# Minibinder design against a putative death-on-curing family protein from Magnetofaba australis

Target sequence: MIQWVDRADIVQRMHALLLERDGGAPGLRSEESLKAALARPHNLYEYAQADLFHLAAAYLFALTKTHHPFIDGNKRIGFAVALVFLARNGWNLDVTERDAEQAVLRVASGEMDEEALATWIQAGCVERSETA

Starting binder sequence: QKKREKLLKAAKKAVKKLKKEKYKNYSKEERKEILSSFFNFFDYVEEELKKGKGEELKKEGKEILKEIKDEDFQSEFLPMFLFVGIIIVFILQ

Predicted complex (target, then binder):
Amino acid sequence: MIQWVDRADIVQRMHALLLERDGGAPGLRSEESLKAALARPHNLYEYAQADLFHLAAAYLFALTKTHHPFIDGNKRIGFAVALVFLARNGWNLDVTERDAEQAVLRVASGEMDEEALATWIQAGCVERSETA
Amino acid sequence: QKKREKLLKAAKKAVKKLKKEKYKNYSKEERKEILSSFFNFFDYVEEELKKGKGEELKKEGKEILKEIKDEDFQSEFLPMFLFVGIIIVFILQ
Repeated sequence: MIQWVDRADIVQRMHALLLERDGGAPGLRSEESLKAALARPHNLYEYAQADLFHLAAAYLFALTKTHHPFIDGNKRIGFAVALVFLARNGWNLDVTERDAEQAVLRVASGEMDEEALATWIQAGCVERSETA
Repeated sequence: QKKREKLLKAAKKAVKKLKKEKYKNYSKEERKEILSSFFNFFDYVEEELKKGKGEELKKEGKEILKEIKDEDFQSEFLPMFLFVGIIIVFILQ
């Protein structure tokens, strides 16, 4: 059973915490855009049977590039939601901070499409382990 | 209770590792353990919250949040996302 990140109120709380540490203008540009971004992975799963890595890419791409629902911090919240989604579904996205920043910048600029992003995500994932 | 203490101890150890050294400088196996320690503890807390055992567990999660908000981290980007993960566990019911 897929563990979704689909609560807009939770994502807004996540965003506020990211800005508390990093700065930036607070606020949601469009609640409708946020809800649309969070619905994208559900729709992709329902009609295309997308795997977890494509679903994670859908979160990141929708929040960062397609809908960008916040005034600031769409890049960071896009990556954060994708990371949490993967972790809830048994995968750690184990990439360096520099690689994460570069990937998110390439998504925002249009240099990396959603399929390329899914490939990049899959390459960076390792299975979670139970703590001994 | 013993499982709780073990998971909390592992999560706190992972925080201390991220304060001591940059995430990228740990081995692949150590990085896997760091990430898994956080999310295993968060999964445990979420499960206990669904059982209605939430308030004392929220206190322990706040201790980890306090550690994460410390500005002495060597890996600023990654601790921020783990910080967000902790909030999901304690806010999403």

All structures and binding outcomes described here are computed rather than measured.

## 1. L35->K

Binder L35, in helix 2, rests against target N92. The mutant will presumably bind more weakly than the reference, the best design so far, which here is the starting binder. No reliable complex emerges, so the new contacts are unknown. A charged lysine may be a poor substitute for leucine's nonpolar surface.

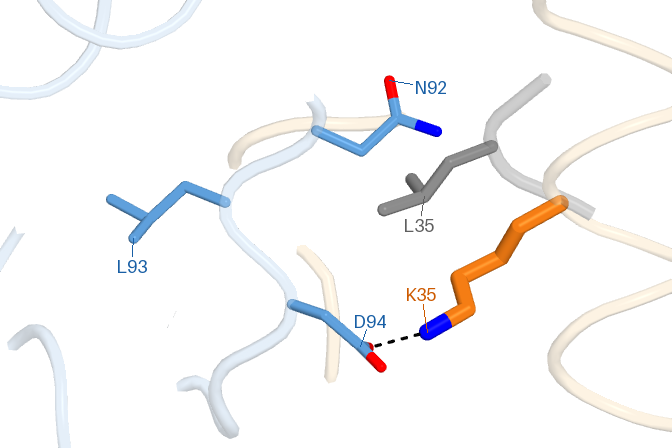
L35->K beside target N92, L93 and D94, with the old side chain gray, the new one orange and target residues blue. Each close-up shows one of several predicted models, with close polar atoms joined by dashes; the text counts only contacts that most of the models share.

## 2. E76->R and F90->Y

Both replacements fall in binder helix 4. E76 makes a backbone hydrogen bond to target E97, while F90 has no lasting contact. Built from the reference, this mutant is the stronger predicted binder and becomes the new reference.

The binder repositions, with neither new residue steadily touching the target. Removing an acid near target E97 could help, but the contacts do not explain the gain, and neither replacement can be credited alone.

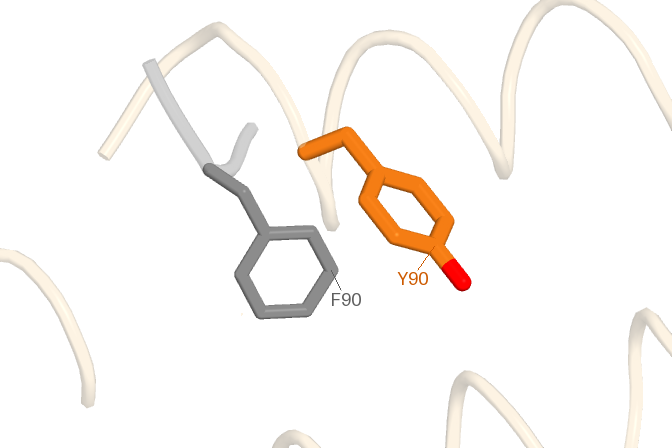
F90->Y, with no target residue close enough to draw.

## 3. E5->K and R76->P

Neither E5 in binder helix 1 nor R76 in helix 4 holds a contact with the target. The mutant is predicted to underperform the reference, and its placement is uncertain. Proline lacks a backbone NH and may disturb helix 4, although the charge reversal at position 5 could also contribute.

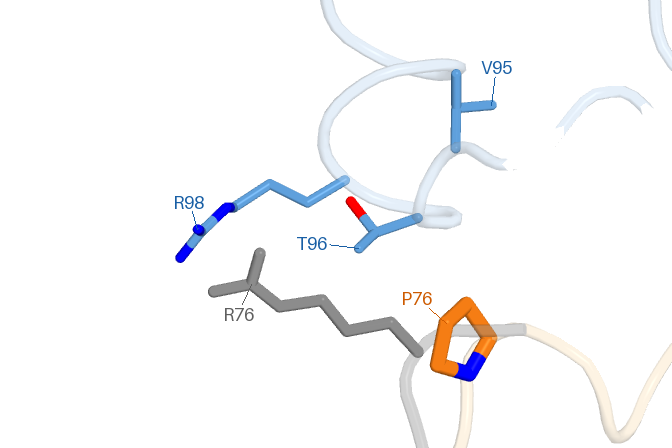
R76->P laid onto the earlier design's pose, near target V95, T96 and R98.

## 4. A10->M and D43->N

Binder A10 makes no regular target contact, whereas D43 in helix 2 forms a salt bridge with target R128. Weaker binding than the reference is expected, and the complex cannot be modelled with confidence. Neutral asparagine cannot keep the salt bridge, a plausible cost, though the bulkier methionine may share the blame.

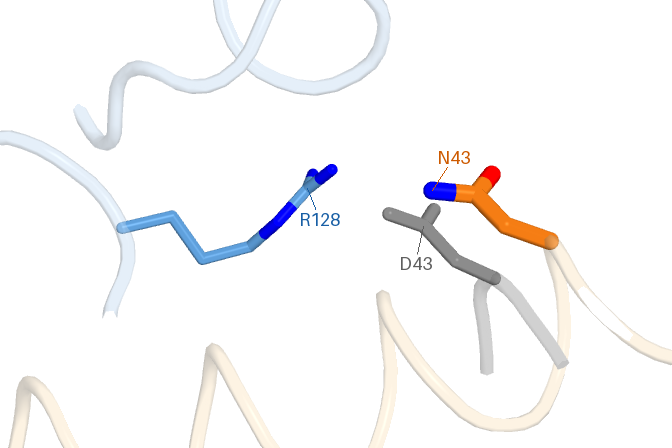
D43->N beside target R128.

## 5. Y23->F

This replacement removes the hydroxyl from binder Y23, a loop residue that does not consistently reach the target in the current reference. The mutant is predicted to be neither stronger nor weaker, and is not carried forward.

F23 also stays clear of the target. As the binder resettles, its S75 gains a hydrogen bond to target E97, and its I86 and Y90 meet target R13, while its R31 stops leaning on target D94. These changes may cancel out.

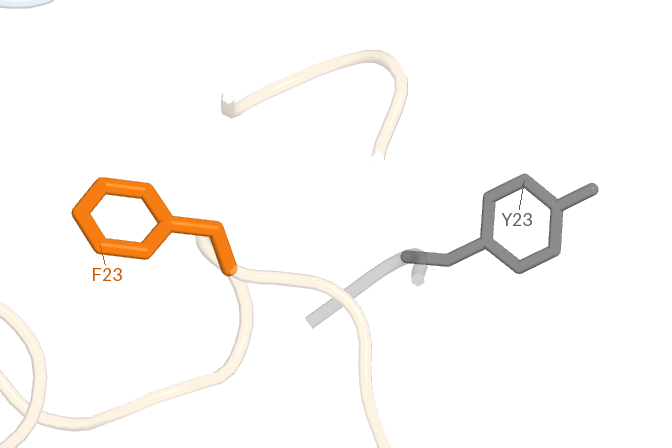
Y23->F with the old binder laid onto the new pose and no target residue near enough to draw.

## 6. K24->E

This replacement reverses the charge of binder K24, a loop residue with no persistent target contact. The mutant is predicted to outperform the reference by a wide margin and takes its place.

E24 lies near target E97, a like-charge pairing that cannot explain the gain. The benefit may come from the altered placement: binder K6, S36 and F39 gain hydrogen bonds to target T131, N92 and R128, respectively, although F39 loses its packing against N92.

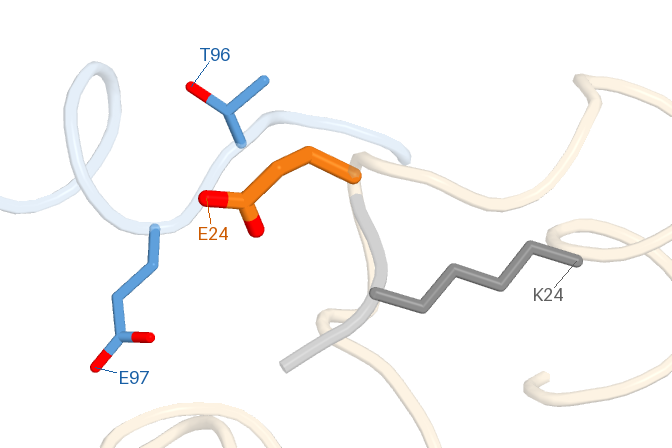
K24->E near target T96 and E97, with the old binder laid onto the new pose.

## 7. L18->I and G61->A

Binder L18 in helix 1 and G61 in helix 3 both lack stable target contacts. The mutant will presumably bind much more strongly than the reference, and both replacements are kept.

Neither new side chain engages the target. The binder moves so that its F39 regains target N92, its N40 lies against target R128, and its E24 leaves target E97. Less favorably, binder K50 approaches target R88. Alanine suits a helix better than glycine and may steady the fold, but the two effects cannot be separated.

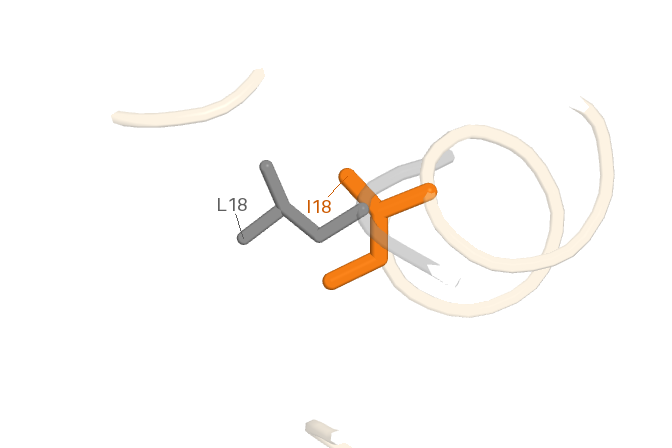
L18->I with the old binder laid onto the new pose and no target residue within drawing range.

## 8. P79->R

Binder P79, in helix 4, nestles against target A80 and L83. This mutant is by far the weaker predicted binder, so the reference stands.

R79 ends up near the like-charged target R21, and binder Y23 and L35 lose their packing against target D94. A long, charged side chain probably cannot fill the compact nonpolar site that proline occupies.

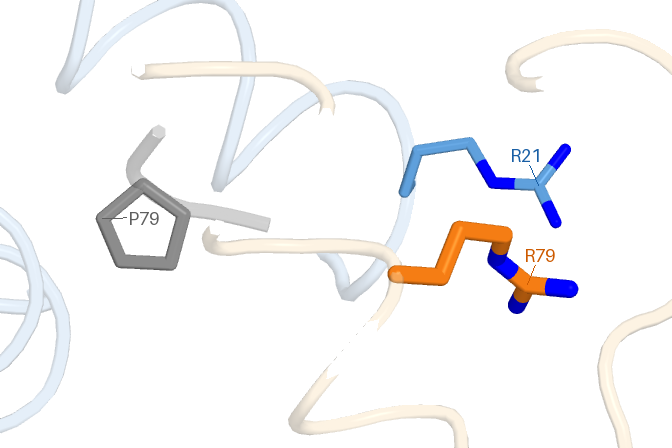
P79->R near target R21, with the old binder laid onto the new pose.

## 9. M80->N and I88->L

In binder helix 4, M80 covers target V84 and A87, while I88 has no regular contact. The mutant is predicted to fall far short of the reference.

In the shifted complex, N80 only grazes target R21, and L88 meets target R13, M14 and L17. Short, polar asparagine likely serves methionine's hydrophobic patch poorly, although this pair does not isolate it.

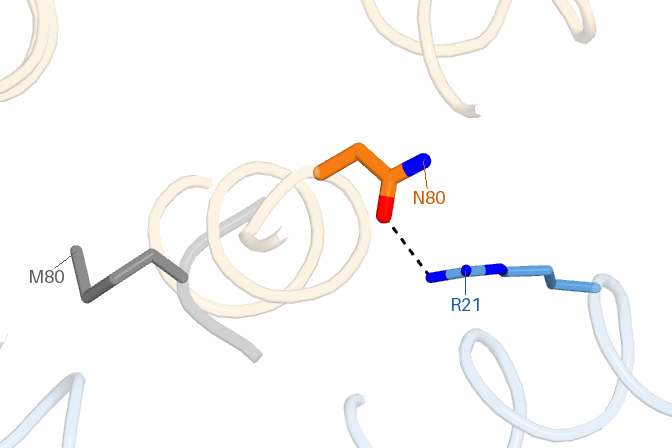
M80->N near target R21, with the old binder laid onto the new pose.

## 10. K6->R and M80->N

Binder K6 in helix 1 touches target A132, and M80 lies over target V84 and A87. Much weaker binding than the reference is expected.

The binder docks differently, with R6 brushing target E130 and A132 and N80 just reaching target V95. A second large drop involving N80 points toward the lost hydrophobic contact.

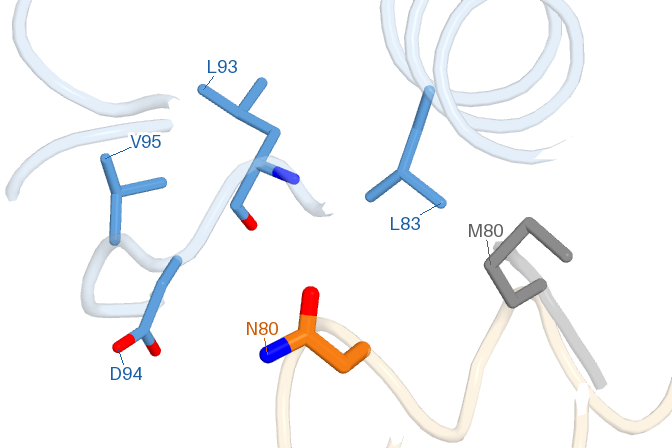
M80->N with the old binder laid onto the new pose, near target L83, L93, D94 and V95.

## 11. K6->R and P79->R

Binder K6 contacts target A132, and P79 sits against target A80 and L83. Built from the reference, this mutant is much the weaker binder in the predictions.

R6 keeps target A132 and adds a hydrogen bond to the backbone of target T131. R79 forms a salt bridge with target D22 but crowds target R21. Since P79->R is costly alone, it probably drives this loss too, despite the new bridge.

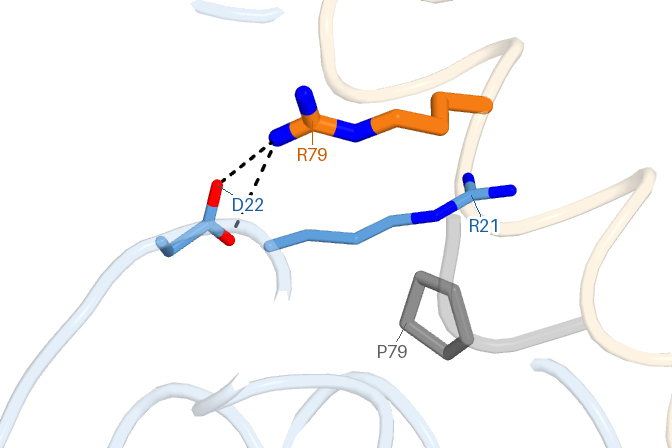
P79->R beside target R21 and D22, with the old binder laid onto the new pose.

## 12. R76->P

In the current reference, binder R76 forms a salt bridge with target D94 and lies along target V95 and T96. The mutant is predicted to underperform the reference badly.

P76 touches target T96 and E97, but the bridge is gone, and binder Y23 and L35 also release target D94. Lost charge pairing likely matters. Backbone strain may too, since proline also appears in mutant 3, where R76 has no contact to lose.

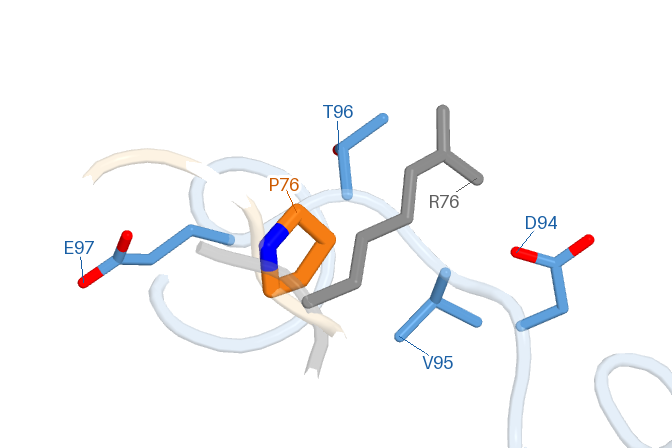
R76->P beside target D94, V95, T96 and E97.

## 13. K32->Y and F83->M

Binder K32 in helix 2 touches target V126, while F83 in helix 4 sits among target I10, M14, V84 and R88. The mutant will presumably bind far more weakly than the reference.

Y32 retains target V126 and adds a hydrogen bond to the backbone of target S129. M83 reaches only target M14 and L18. Flexible methionine probably fills the pocket less well than an aromatic ring, though Y32 may contribute to the drop.

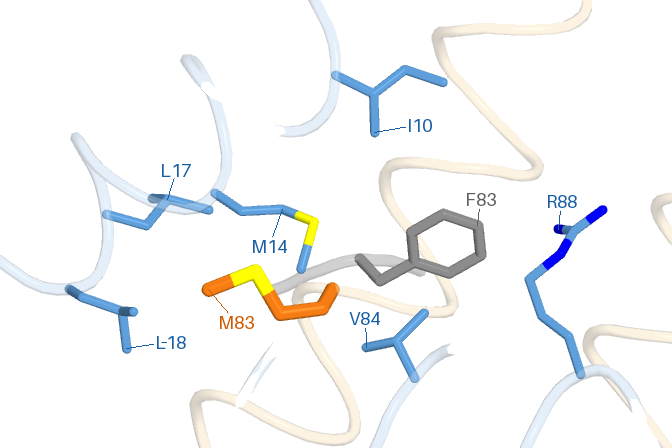
F83->M among target I10, M14, L17, L18, V84 and R88.

## 14. E46->F and Y90->N

Binder E46 in helix 2 forms a salt bridge with target R88, and Y90 rests on target R7 and D9. The mutant is neither stronger nor weaker in predicted binding, and the reference is retained.

F46 lies against target R88, which now pairs with binder D43, and N90 hydrogen-bonds to target R13. These substitute contacts plausibly offset the lost ones.

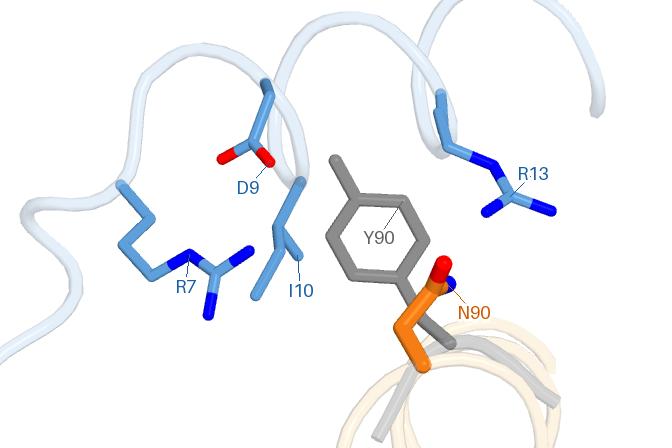
Y90->N near target R7, D9, I10 and R13.

## 15. F39->S and P79->E

Binder F39 in helix 2 lies against target N92 and R128, and P79 against target A80 and L83. The mutant is predicted to trail the reference by a large margin.

S39 hydrogen-bonds to target N92 and still touches target R128. E79 pairs with target R21 and the binder's own R76, but sits near the acidic target E97. Both replacements trade nonpolar packing for polar contacts, so either could be responsible.

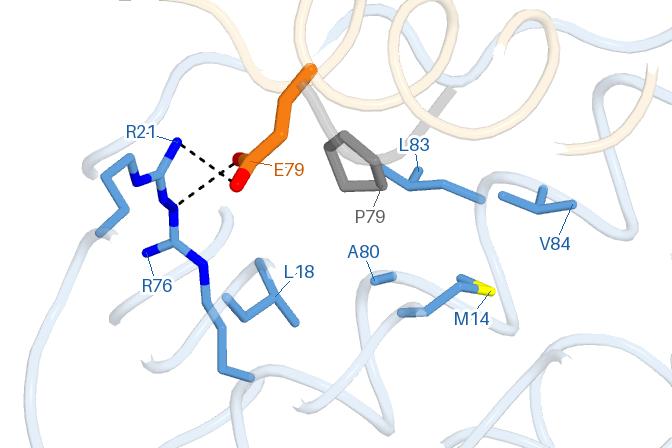
P79->E with nearby residues including target R21, A80, L83 and V84.

## 16. F39->N

This time the binder's F39 ring, which spans target N92 and R128, is replaced alone. Binding is expected to be much weaker than for the reference.

N39 hydrogen-bonds to both target residues, yet binder L7, L35 and N40 lose packing against target T131, D94 and R128, respectively. As with serine, hydrogen bonds apparently cannot replace the broad ring, which may seat helix 2.

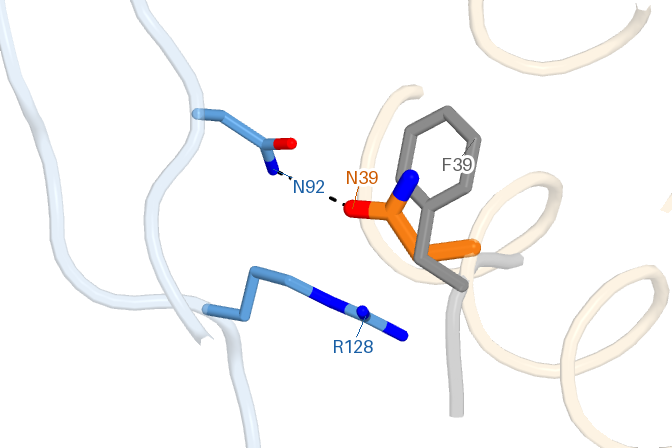
F39->N beside target N92 and R128.

## 17. S75->N and P79->R

In binder helix 4, S75 touches target E97, and P79 contacts target A80 and L83. This mutant is a far weaker predicted binder than the reference.

N75 only skims target E97, while R79 again bridges to target D22 and presses against target R21. The arginine is probably enough to explain the result, leaving the effect of N75 unclear.

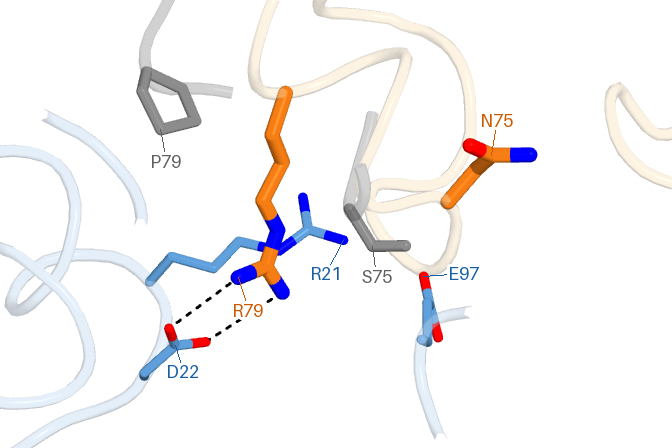
P79->R and S75->N near target R21, D22 and E97, with the old binder laid onto the new pose.

## 18. K32->L and F83->I

Binder K32 meets target V126, and F83 occupies the pocket formed by target I10, M14, V84 and R88. The mutant is predicted to underperform the reference substantially.

L32 keeps target V126, but I83 touches only target L83. New salt bridges from binder K69 and D72 to target E20 and R21 do not compensate. As in mutant 13, losing the ring is the likelier cause, though position 32 changes both times.

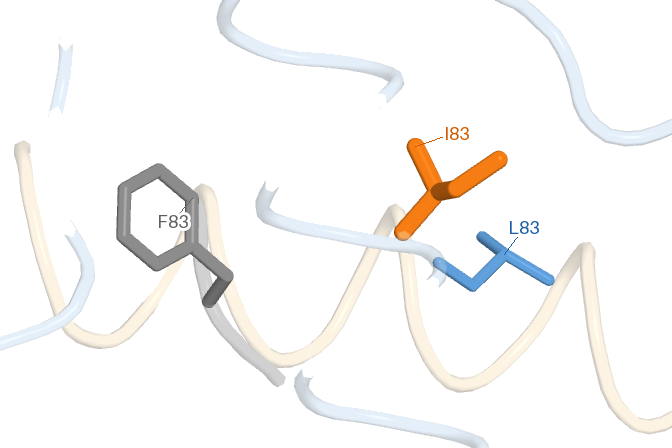
F83->I near target L83, with the old binder laid onto the new pose.

## 19. K6->R

Binder K6, which touches target A132, is now replaced on its own. The mutant will presumably bind on par with the reference, and is not adopted.

R6 keeps that contact and adds a hydrogen bond to the backbone of target T131, to no evident benefit. This suggests that the losses in mutants 10 and 11 come from M80->N and P79->R.

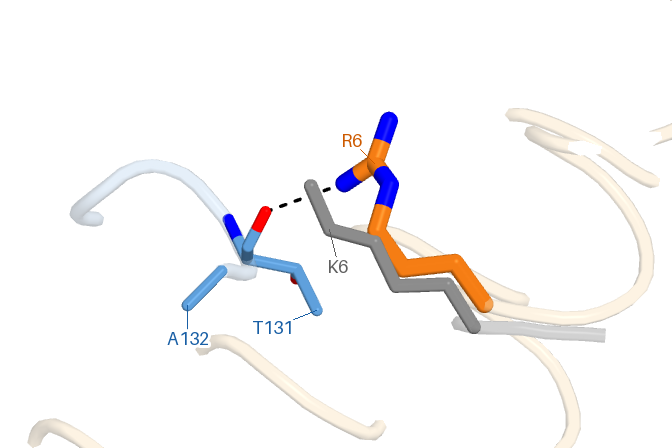
K6->R beside target T131 and A132.

## Final design

The best design is mutant 7, carrying L18->I, K24->E, G61->A, E76->R and F90->Y. It has a confidently modelled interface and is predicted to bind far better than the starting binder.

Final binder sequence: QKKREKLLKAAKKAVKKIKKEKYENYSKEERKEILSSFFNFFDYVEEELKKGKGEELKKEAKEILKEIKDEDFQSRFLPMFLFVGIIIVYILQ

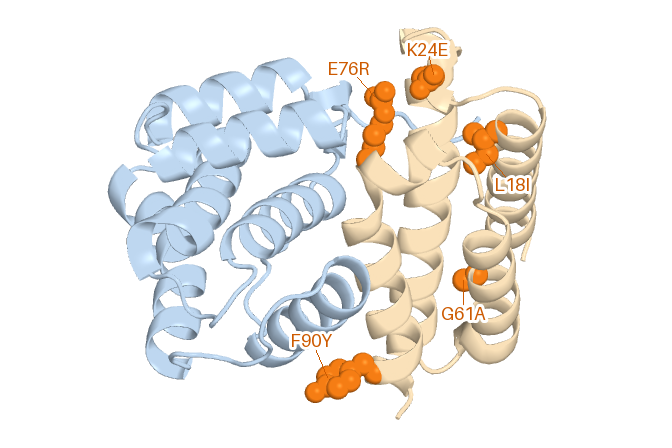
The final complex, with the target pale blue, the binder pale orange and side chains that differ from the start shown as orange spheres.

## What the target favors

The predictions favor a nonpolar face on binder helix 4: compact P79 against target A80 and L83, hydrophobic M80 over target V84 and A87, and probably an aromatic ring at position 83 among target I10, M14, V84 and R88. On binder helix 2, they favor nonpolar L35 and aromatic F39 beside target N92, with F39 also lying against target R128.

Around this core, the favored charge pairs are binder R76 with target D94 and, less certainly, binder D43 with target R128. Binder E24, and I18 together with A61, appear to help indirectly. Binder position 6 accepts lysine or arginine, and positions 46 and 90 tolerate the paired change tried.

The predictions argue against proline at binder position 76, charge at 35 or 79, and small polar residues at 39 or 80. Across these mutants, new hydrogen bonds and salt bridges rarely make up for lost nonpolar packing.